Interviewer: The target is a bacterial DUF721 domain-containing protein.

Target sequence: MTKPRTSTTRELFGIIGKFPNASKIQAQWNAYFKKEGIDAFMDRYKTSVENLPERLSEMFHFDRRMYLVGSDLQEAIIPLLDELDEMAQNKGKVNVILNRKGVFSGKYEVDLSAKKLLS

Starting minibinder: QRYRENEEIDESMQRLLKKIEKLLEKLKKKGNLTSSKVIEALREFLANQPGADEIGPSEPNDDDDDGEIVFGEVLVDFKGKKYWIYFEIEQ

Computed backbone of the complex, before any changes:
Amino acid sequence: MTKPRTSTTRELFGIIGKFPNASKIQAQWNAYFKKEGIDAFMDRYKTSVENLPERLSEMFHFDRRMYLVGSDLQEAIIPLLDELDEMAQNKGKVNVILNRKGVFSGKYEVDLSAKKLLS
Amino acid sequence: QRYRENEEIDESMQRLLKKIEKLLEKLKKKGNLTSSKVIEALREFLANQPGADEIGPSEPNDDDDDGEIVFGEVLVDFKGKKYWIYFEIEQ
């Protein structure tokens, strides 16, 4: 499918950091959005520990709703967040970041599927 | 949030999207695509389009780009209105 789409109200999601199957995760999330009629898009953003602050600044300025965080960044991102859920605090790792009007909450979730995280 | 239909767009934006579609079809025929390659081609194309300004977002991640579908997005200010333009290309 090569037809481009546009929206001024689309919700944005991102994958940052290393995942064994990042492109497959992205495809599964975007397929879920289509199936459920959700006006959203999952992208992959090149990210290192060095540019984590820039990625979070973009999360704020572009109003990205959520990041899935790969293993190489899960500890390093914690000092940049405003809140941690109990599981993230216990594990010392974050694999999900939620952005609520610039308040960044870190979570550790067992299941990173769109169905689980958006239901 | 429930999916919203594409907003009603004027004729000039419709023409821009048609041109982008043709670019994407050309790139698909070349094969061996990555998100970076498509986005760089889009940025070059948009830089030459009257009324198109400001292009985001972050640099795409190609490190694990071995899937059958290439995804990406750009933010375009076109004639004073911001549009997220996104694509998915099966290869």

Designer: All structures and binding outcomes here are predictions, with no measured affinities behind them.

Interviewer: Do the binder replacements Pro57 to Ser and Tyr86 to His together make the association less stable?

Designer: Yes, it is predicted to be far less stable. Pro57, in a loop, only grazes the target, while Tyr86, in the third strand, pairs its backbone with target Arg5 and rests against Arg5, Arg10 and Phe41. The variant has no reliable pose, and neither replacement can be blamed alone.

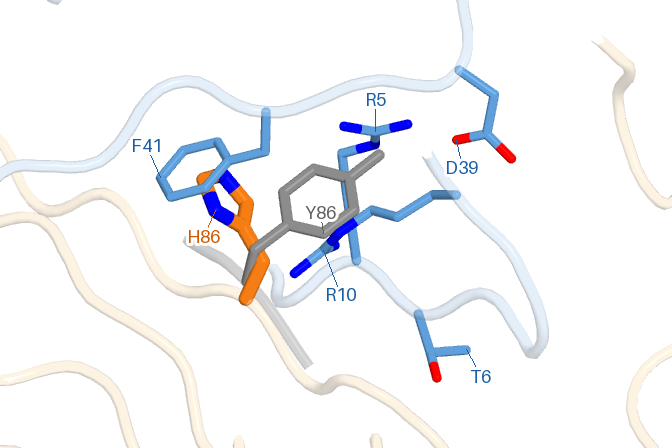
Tyr86 to His near target Arg5, Arg10 and Phe41, with the old side chain gray, the new one orange and target residues blue. Here and below, any dashes link polar atoms that lie close in one sampled model; the text counts only contacts that most of the models share.

Interviewer: Does Leu24 to Arg give the target a stronger partner?

Designer: No, a far weaker one in the prediction. Leu24, on the first helix, lies against target Thr2 and Pro4. With arginine no dependable pose emerges, perhaps because a long, charged side chain suits the nonpolar proline ring poorly.

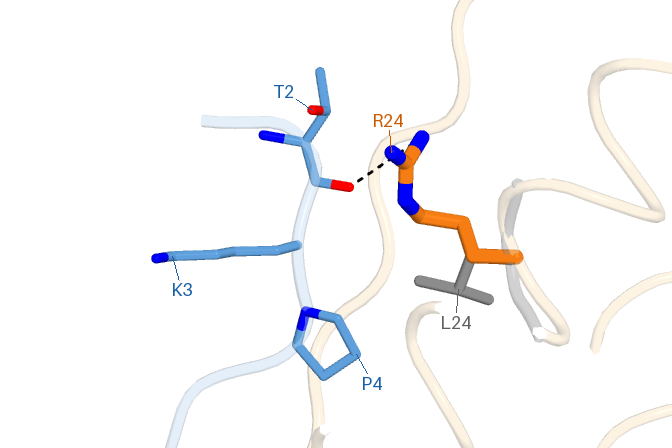
Leu24 to Arg near target Thr2, Lys3 and Pro4.

Interviewer: Assume Asn61 to Asp is introduced. Is binding predicted to drop?

Designer: No, it's predicted to rise, and this becomes the working design. The loop residue keeps its backbone hydrogen bonds to target Arg44 and its packing against Arg44, Tyr45 and Lys46. Binder Asp63 gains a salt bridge to target Lys46, while binder Glu73 loses one to target Arg10. Extra negative charge plausibly suits this basic patch.

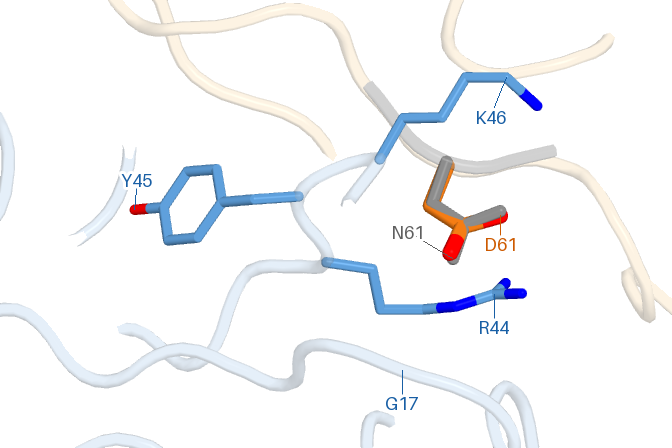
Asn61 to Asp near target Arg44, Tyr45 and Lys46.

Interviewer: Is the Arg2 to Lys variant the better binder?

Designer: No, it's predicted to be comparable, so arginine stays. This loop position goes from no lasting contact to brushing target Gly37 and Asp39, with its charge unchanged.

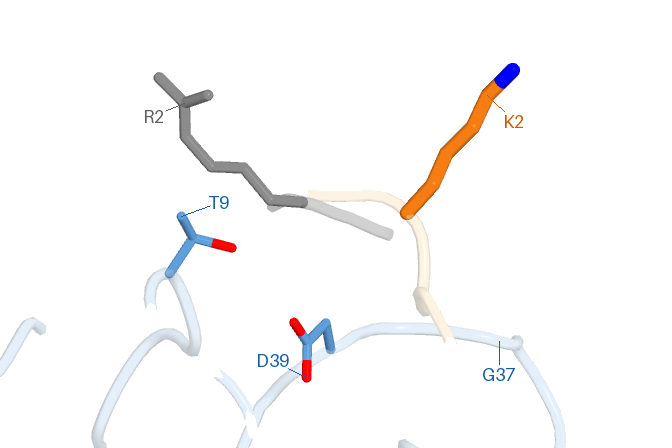
Arg2 to Lys near target Gly37 and Asp39.

Interviewer: For Leu17 to Tyr, which way does binding move?

Designer: Neither way, by prediction, so leucine stays. On the first helix, leucine touches target Pro4 and Thr6; tyrosine touches Pro4 and Arg5 and hydrogen-bonds to the Pro4 backbone. Binder Asp61 gains a salt bridge, but binder Ile9 and Trp84 lose contacts with target Thr6, so gains and losses may cancel.

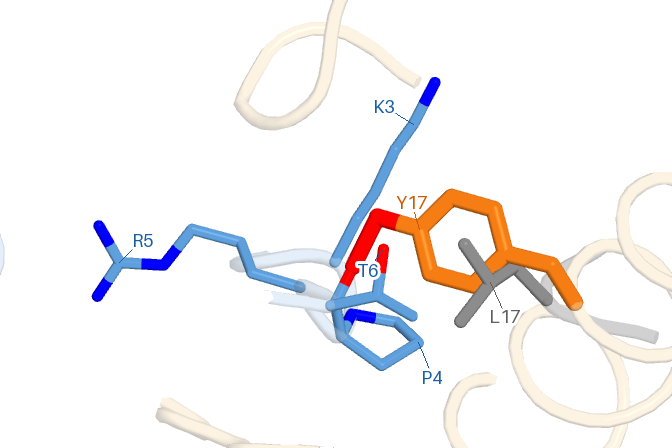
Leu17 to Tyr near target Pro4, Arg5 and Thr6.

Interviewer: Do Leu24 to Thr and Asp63 to Asn make the association less stable?

Designer: Yes, modelled stability falls, and both are dropped. Residue 24 trades packing on target Pro4 for a hydrogen bond to the Thr2 backbone. Loop residue 63 trades its salt bridge with target Lys46 for a backbone hydrogen bond to Arg44. Either loss could be responsible.

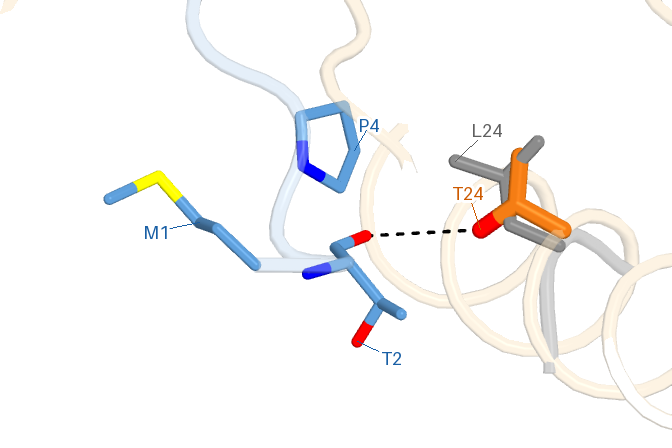
Leu24 to Thr near target Met1, Thr2 and Pro4.

Interviewer: Would Trp84 to Arg make a stronger partner than the working design?

Designer: No, a weaker one is expected. In the third strand, tryptophan hydrogen-bonds with target Thr6 and Ser7 and sits against Leu12 and Phe62. Arginine keeps the Thr6 and Leu12 contacts, but loses the Ser7 backbone pairing and bonds to Phe62's backbone instead of packing against it. This greasy patch probably prefers a broad ring.

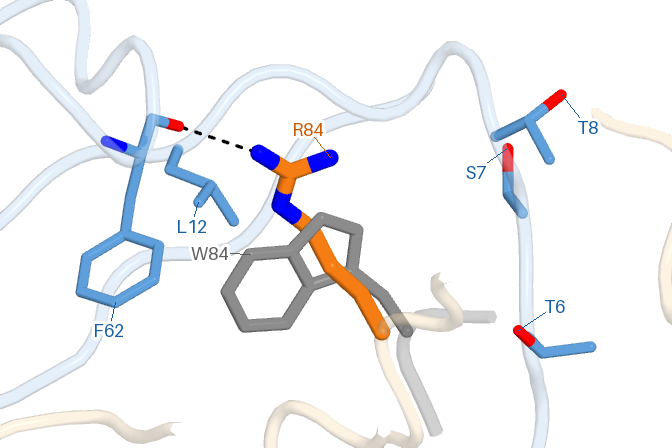
Trp84 to Arg near target Thr6, Ser7, Leu12 and Phe62.

Interviewer: Suppose we introduce Gly56 to His. Is binding predicted to drop?

Designer: No, it's predicted to rise, and histidine joins the working design. Neither residue at this loop position holds a target contact, so no direct interaction explains the gain. Elsewhere, binder Tyr3 meets target Arg5 and binder Asp61 forms a salt bridge with target Arg44, while binder Tyr83 leaves target Thr8.

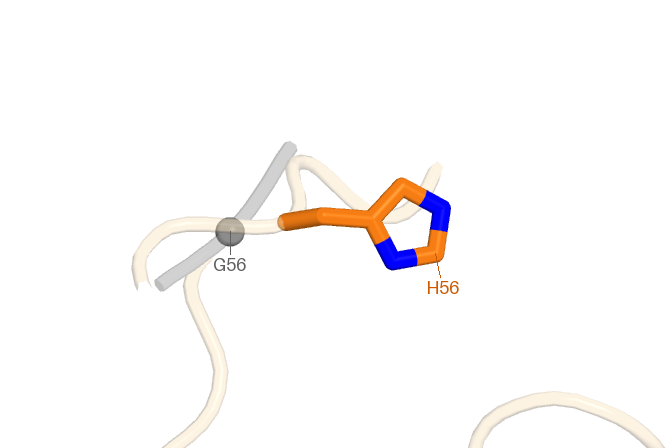
Gly56 to His, with no target residue close enough to draw.

Interviewer: Is the Arg4 to Lys variant predicted to bind better?

Designer: No, it's predicted to bind comparably and isn't kept. Arginine in this loop only skims target Thr6 and Asp39, and lysine makes no lasting contact, so little seems to be at stake.

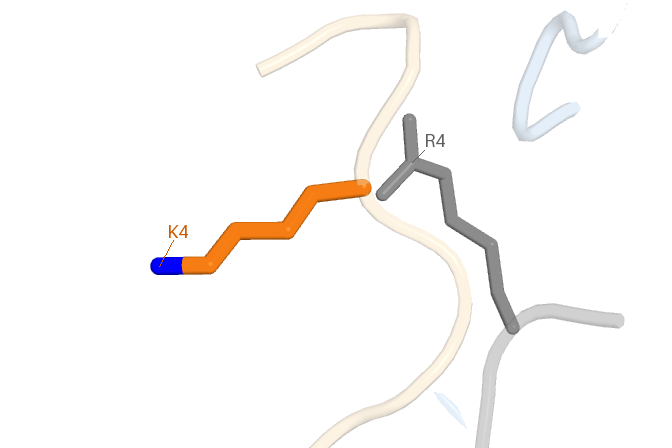
Arg4 to Lys, with the old binder laid onto the new pose and no target residue close enough to draw.

Interviewer: In which direction does Lys28 to Leu shift binding?

Designer: Computed binding holds level, so lysine stays. This first-helix position sits at the interface's edge, where lysine grazes target Met1 and leucine grazes Thr2.

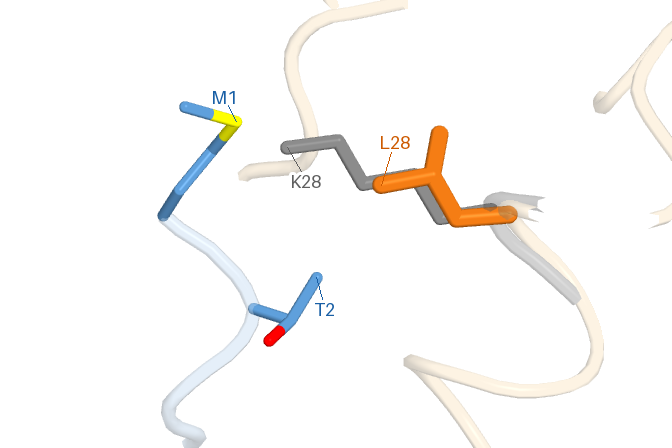
Lys28 to Leu near target Met1 and Thr2.

Interviewer: Do Asp10 to Pro and Tyr86 to Glu destabilize the association?

Designer: No, it is predicted to become more stable, and both enter the working design. Loop position 10 has no lasting target contact before or after. Glu86 keeps the backbone pairing with target Arg5 and the packing on Arg5 and Phe41, and adds salt bridges to Arg5 and Arg10, although binder Asp61 loses its bridge to target Arg44. Charge pairing is a plausible reason, and one the earlier histidine could not offer, but the proline may contribute too.

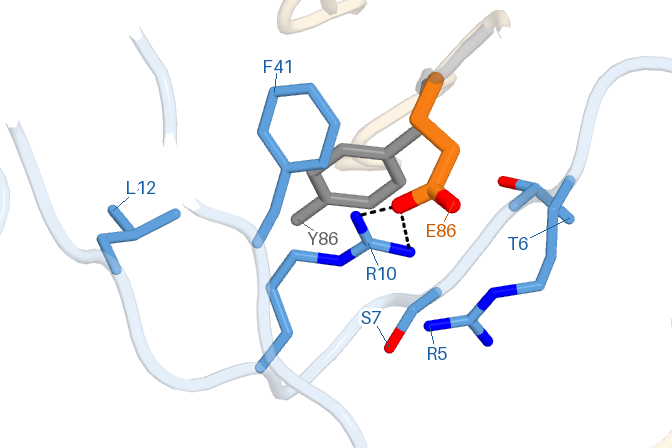
Tyr86 to Glu near target Arg5, Arg10 and Phe41.

Interviewer: On this working design, does Arg2 to Lys make a stronger partner?

Designer: No, an equivalent one in the model, so arginine remains. Lysine brushes target Glu36, Gly37 and Asp39, where arginine has no firm contact. Binder Tyr3 gains a backbone hydrogen bond with target Gly37, to no apparent benefit.

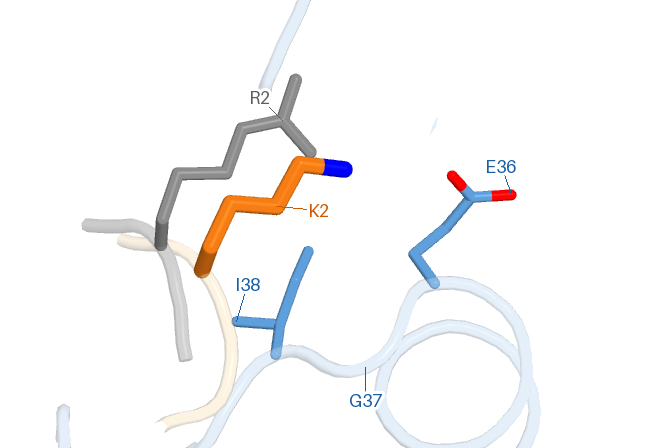
Arg2 to Lys near target Glu36, Gly37 and Ile38.

Interviewer: Assume Glu7 to Ala and Glu73 to Leu together. Is binding predicted to drop?

Designer: Yes, it's predicted to drop sharply, leaving no trustworthy pose. Glu7, in a loop, hardly reaches target Thr8. Glu73, in the second strand, now has its salt bridge to target Arg10 again and rests on Phe41, though close to the like-charged Asp43. Losing that bridge is a suspect, but the pair doesn't isolate it.

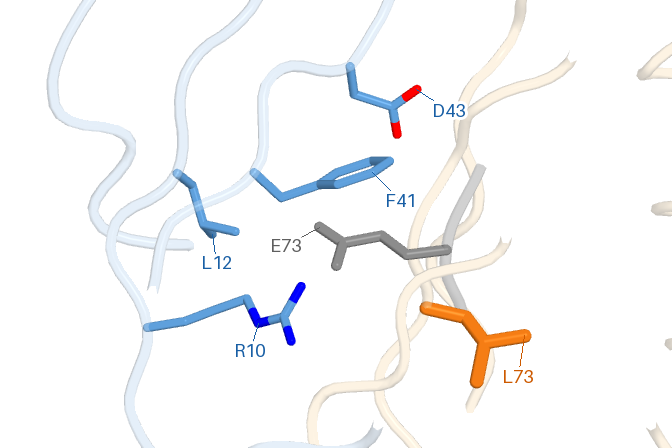
Glu73 to Leu, laid onto the earlier design's pose, near target Arg10, Phe41 and Asp43.

Interviewer: Is the Phe71 to Gln variant the better binder?

Designer: Yes, it's predicted to be better and becomes the working design. In the second strand, phenylalanine lies against target Gln26, Ala27, Asn30 and Phe41. Glutamine touches only Asn30, but hydrogen-bonds to it, and an amide may suit that polar neighbor. Binder Gln1 and Tyr3 also gain backbone hydrogen bonds with target Asp39 and Gly37, respectively, so the benefit may be partly indirect.

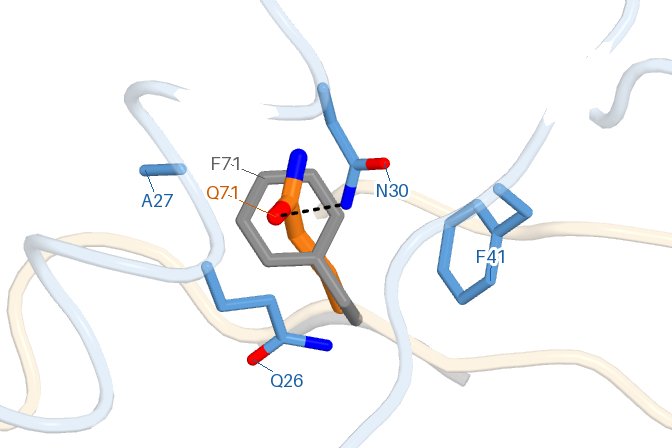
Phe71 to Gln near target Gln26, Ala27, Asn30 and Phe41.

Interviewer: What direction does binding take with Glu73 to Ile?

Designer: Downward: predicted binding deteriorates, so glutamate stays. Isoleucine packs against target Arg10 and Phe41 and removes the like charge beside Asp43, but cannot form the Arg10 salt bridge. That bridge seems worth the nearby repulsion, which also fits the result for the leucine variant.

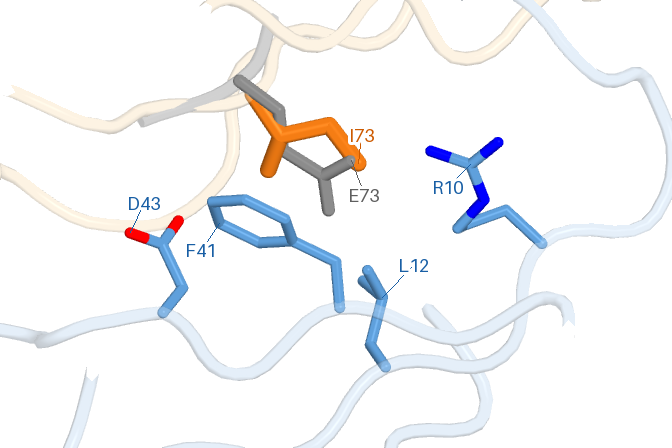
Glu73 to Ile near target Arg10, Phe41 and Asp43.

Interviewer: Does Asp63 to Glu make the association less stable?

Designer: No, predicted stability is about the same, and aspartate stays. By now it only grazes target Lys46, and glutamate, with the same charge, only grazes Arg44.

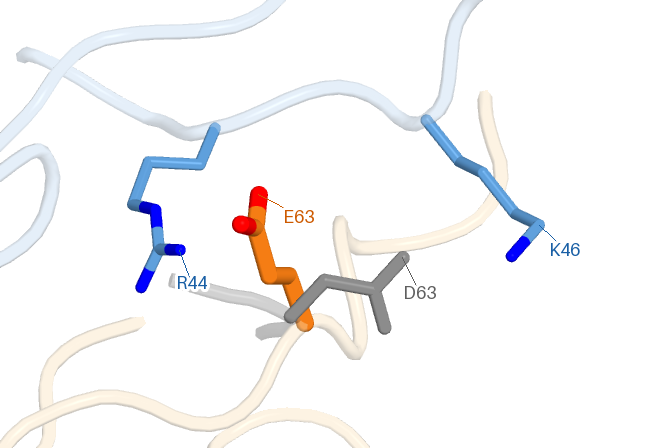
Asp63 to Glu near target Arg44 and Lys46.

Interviewer: Which design comes out best overall?

Designer: The one carrying Asp10 to Pro, Gly56 to His, Asn61 to Asp, Phe71 to Gln and Tyr86 to Glu. It is predicted to bind far better than the start, with a confidently modelled interface.

Final sequence: QRYRENEEIPESMQRLLKKIEKLLEKLKKKGNLTSSKVIEALREFLANQPGADEIHPSEPDDDDDDGEIVQGEVLVDFKGKKYWIEFEIEQ

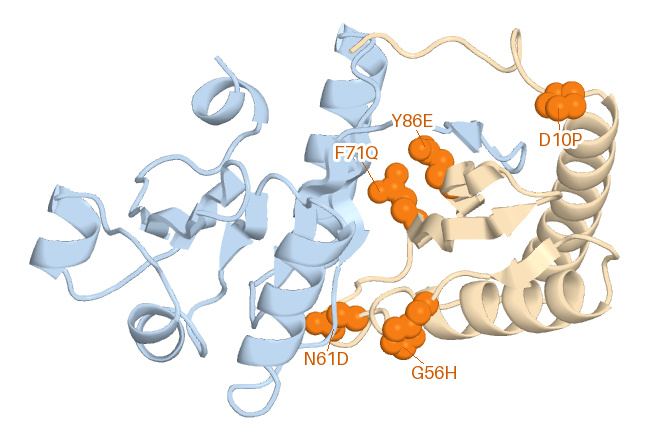
The final complex, with the target pale blue, the binder pale orange and side chains that differ from the start as orange spheres.

Interviewer: What does this target want from a binder?

Designer: The predictions favor backbone pairing from binder positions 84 and 86 to target Arg5 and Ser7, and from 59 and 61 to target Lys46 and Arg44. They favor acidic side chains facing those basic surfaces: Asp61 near target Arg44 and Lys46, Glu73 at target Arg10, and probably Glu86, which improves predicted binding together with Pro10.

They also favor nonpolar Leu24 against target Pro4, aromatic Trp84 by target Leu12, and polar Gln71 at target Asn30. His56 helps for unclear reasons, while the replacements tried at binder positions 2, 4, 17 and 28 change little. The predictions argue against arginine at 24 or 84, and against trading the charge at 73 for a hydrophobic side chain.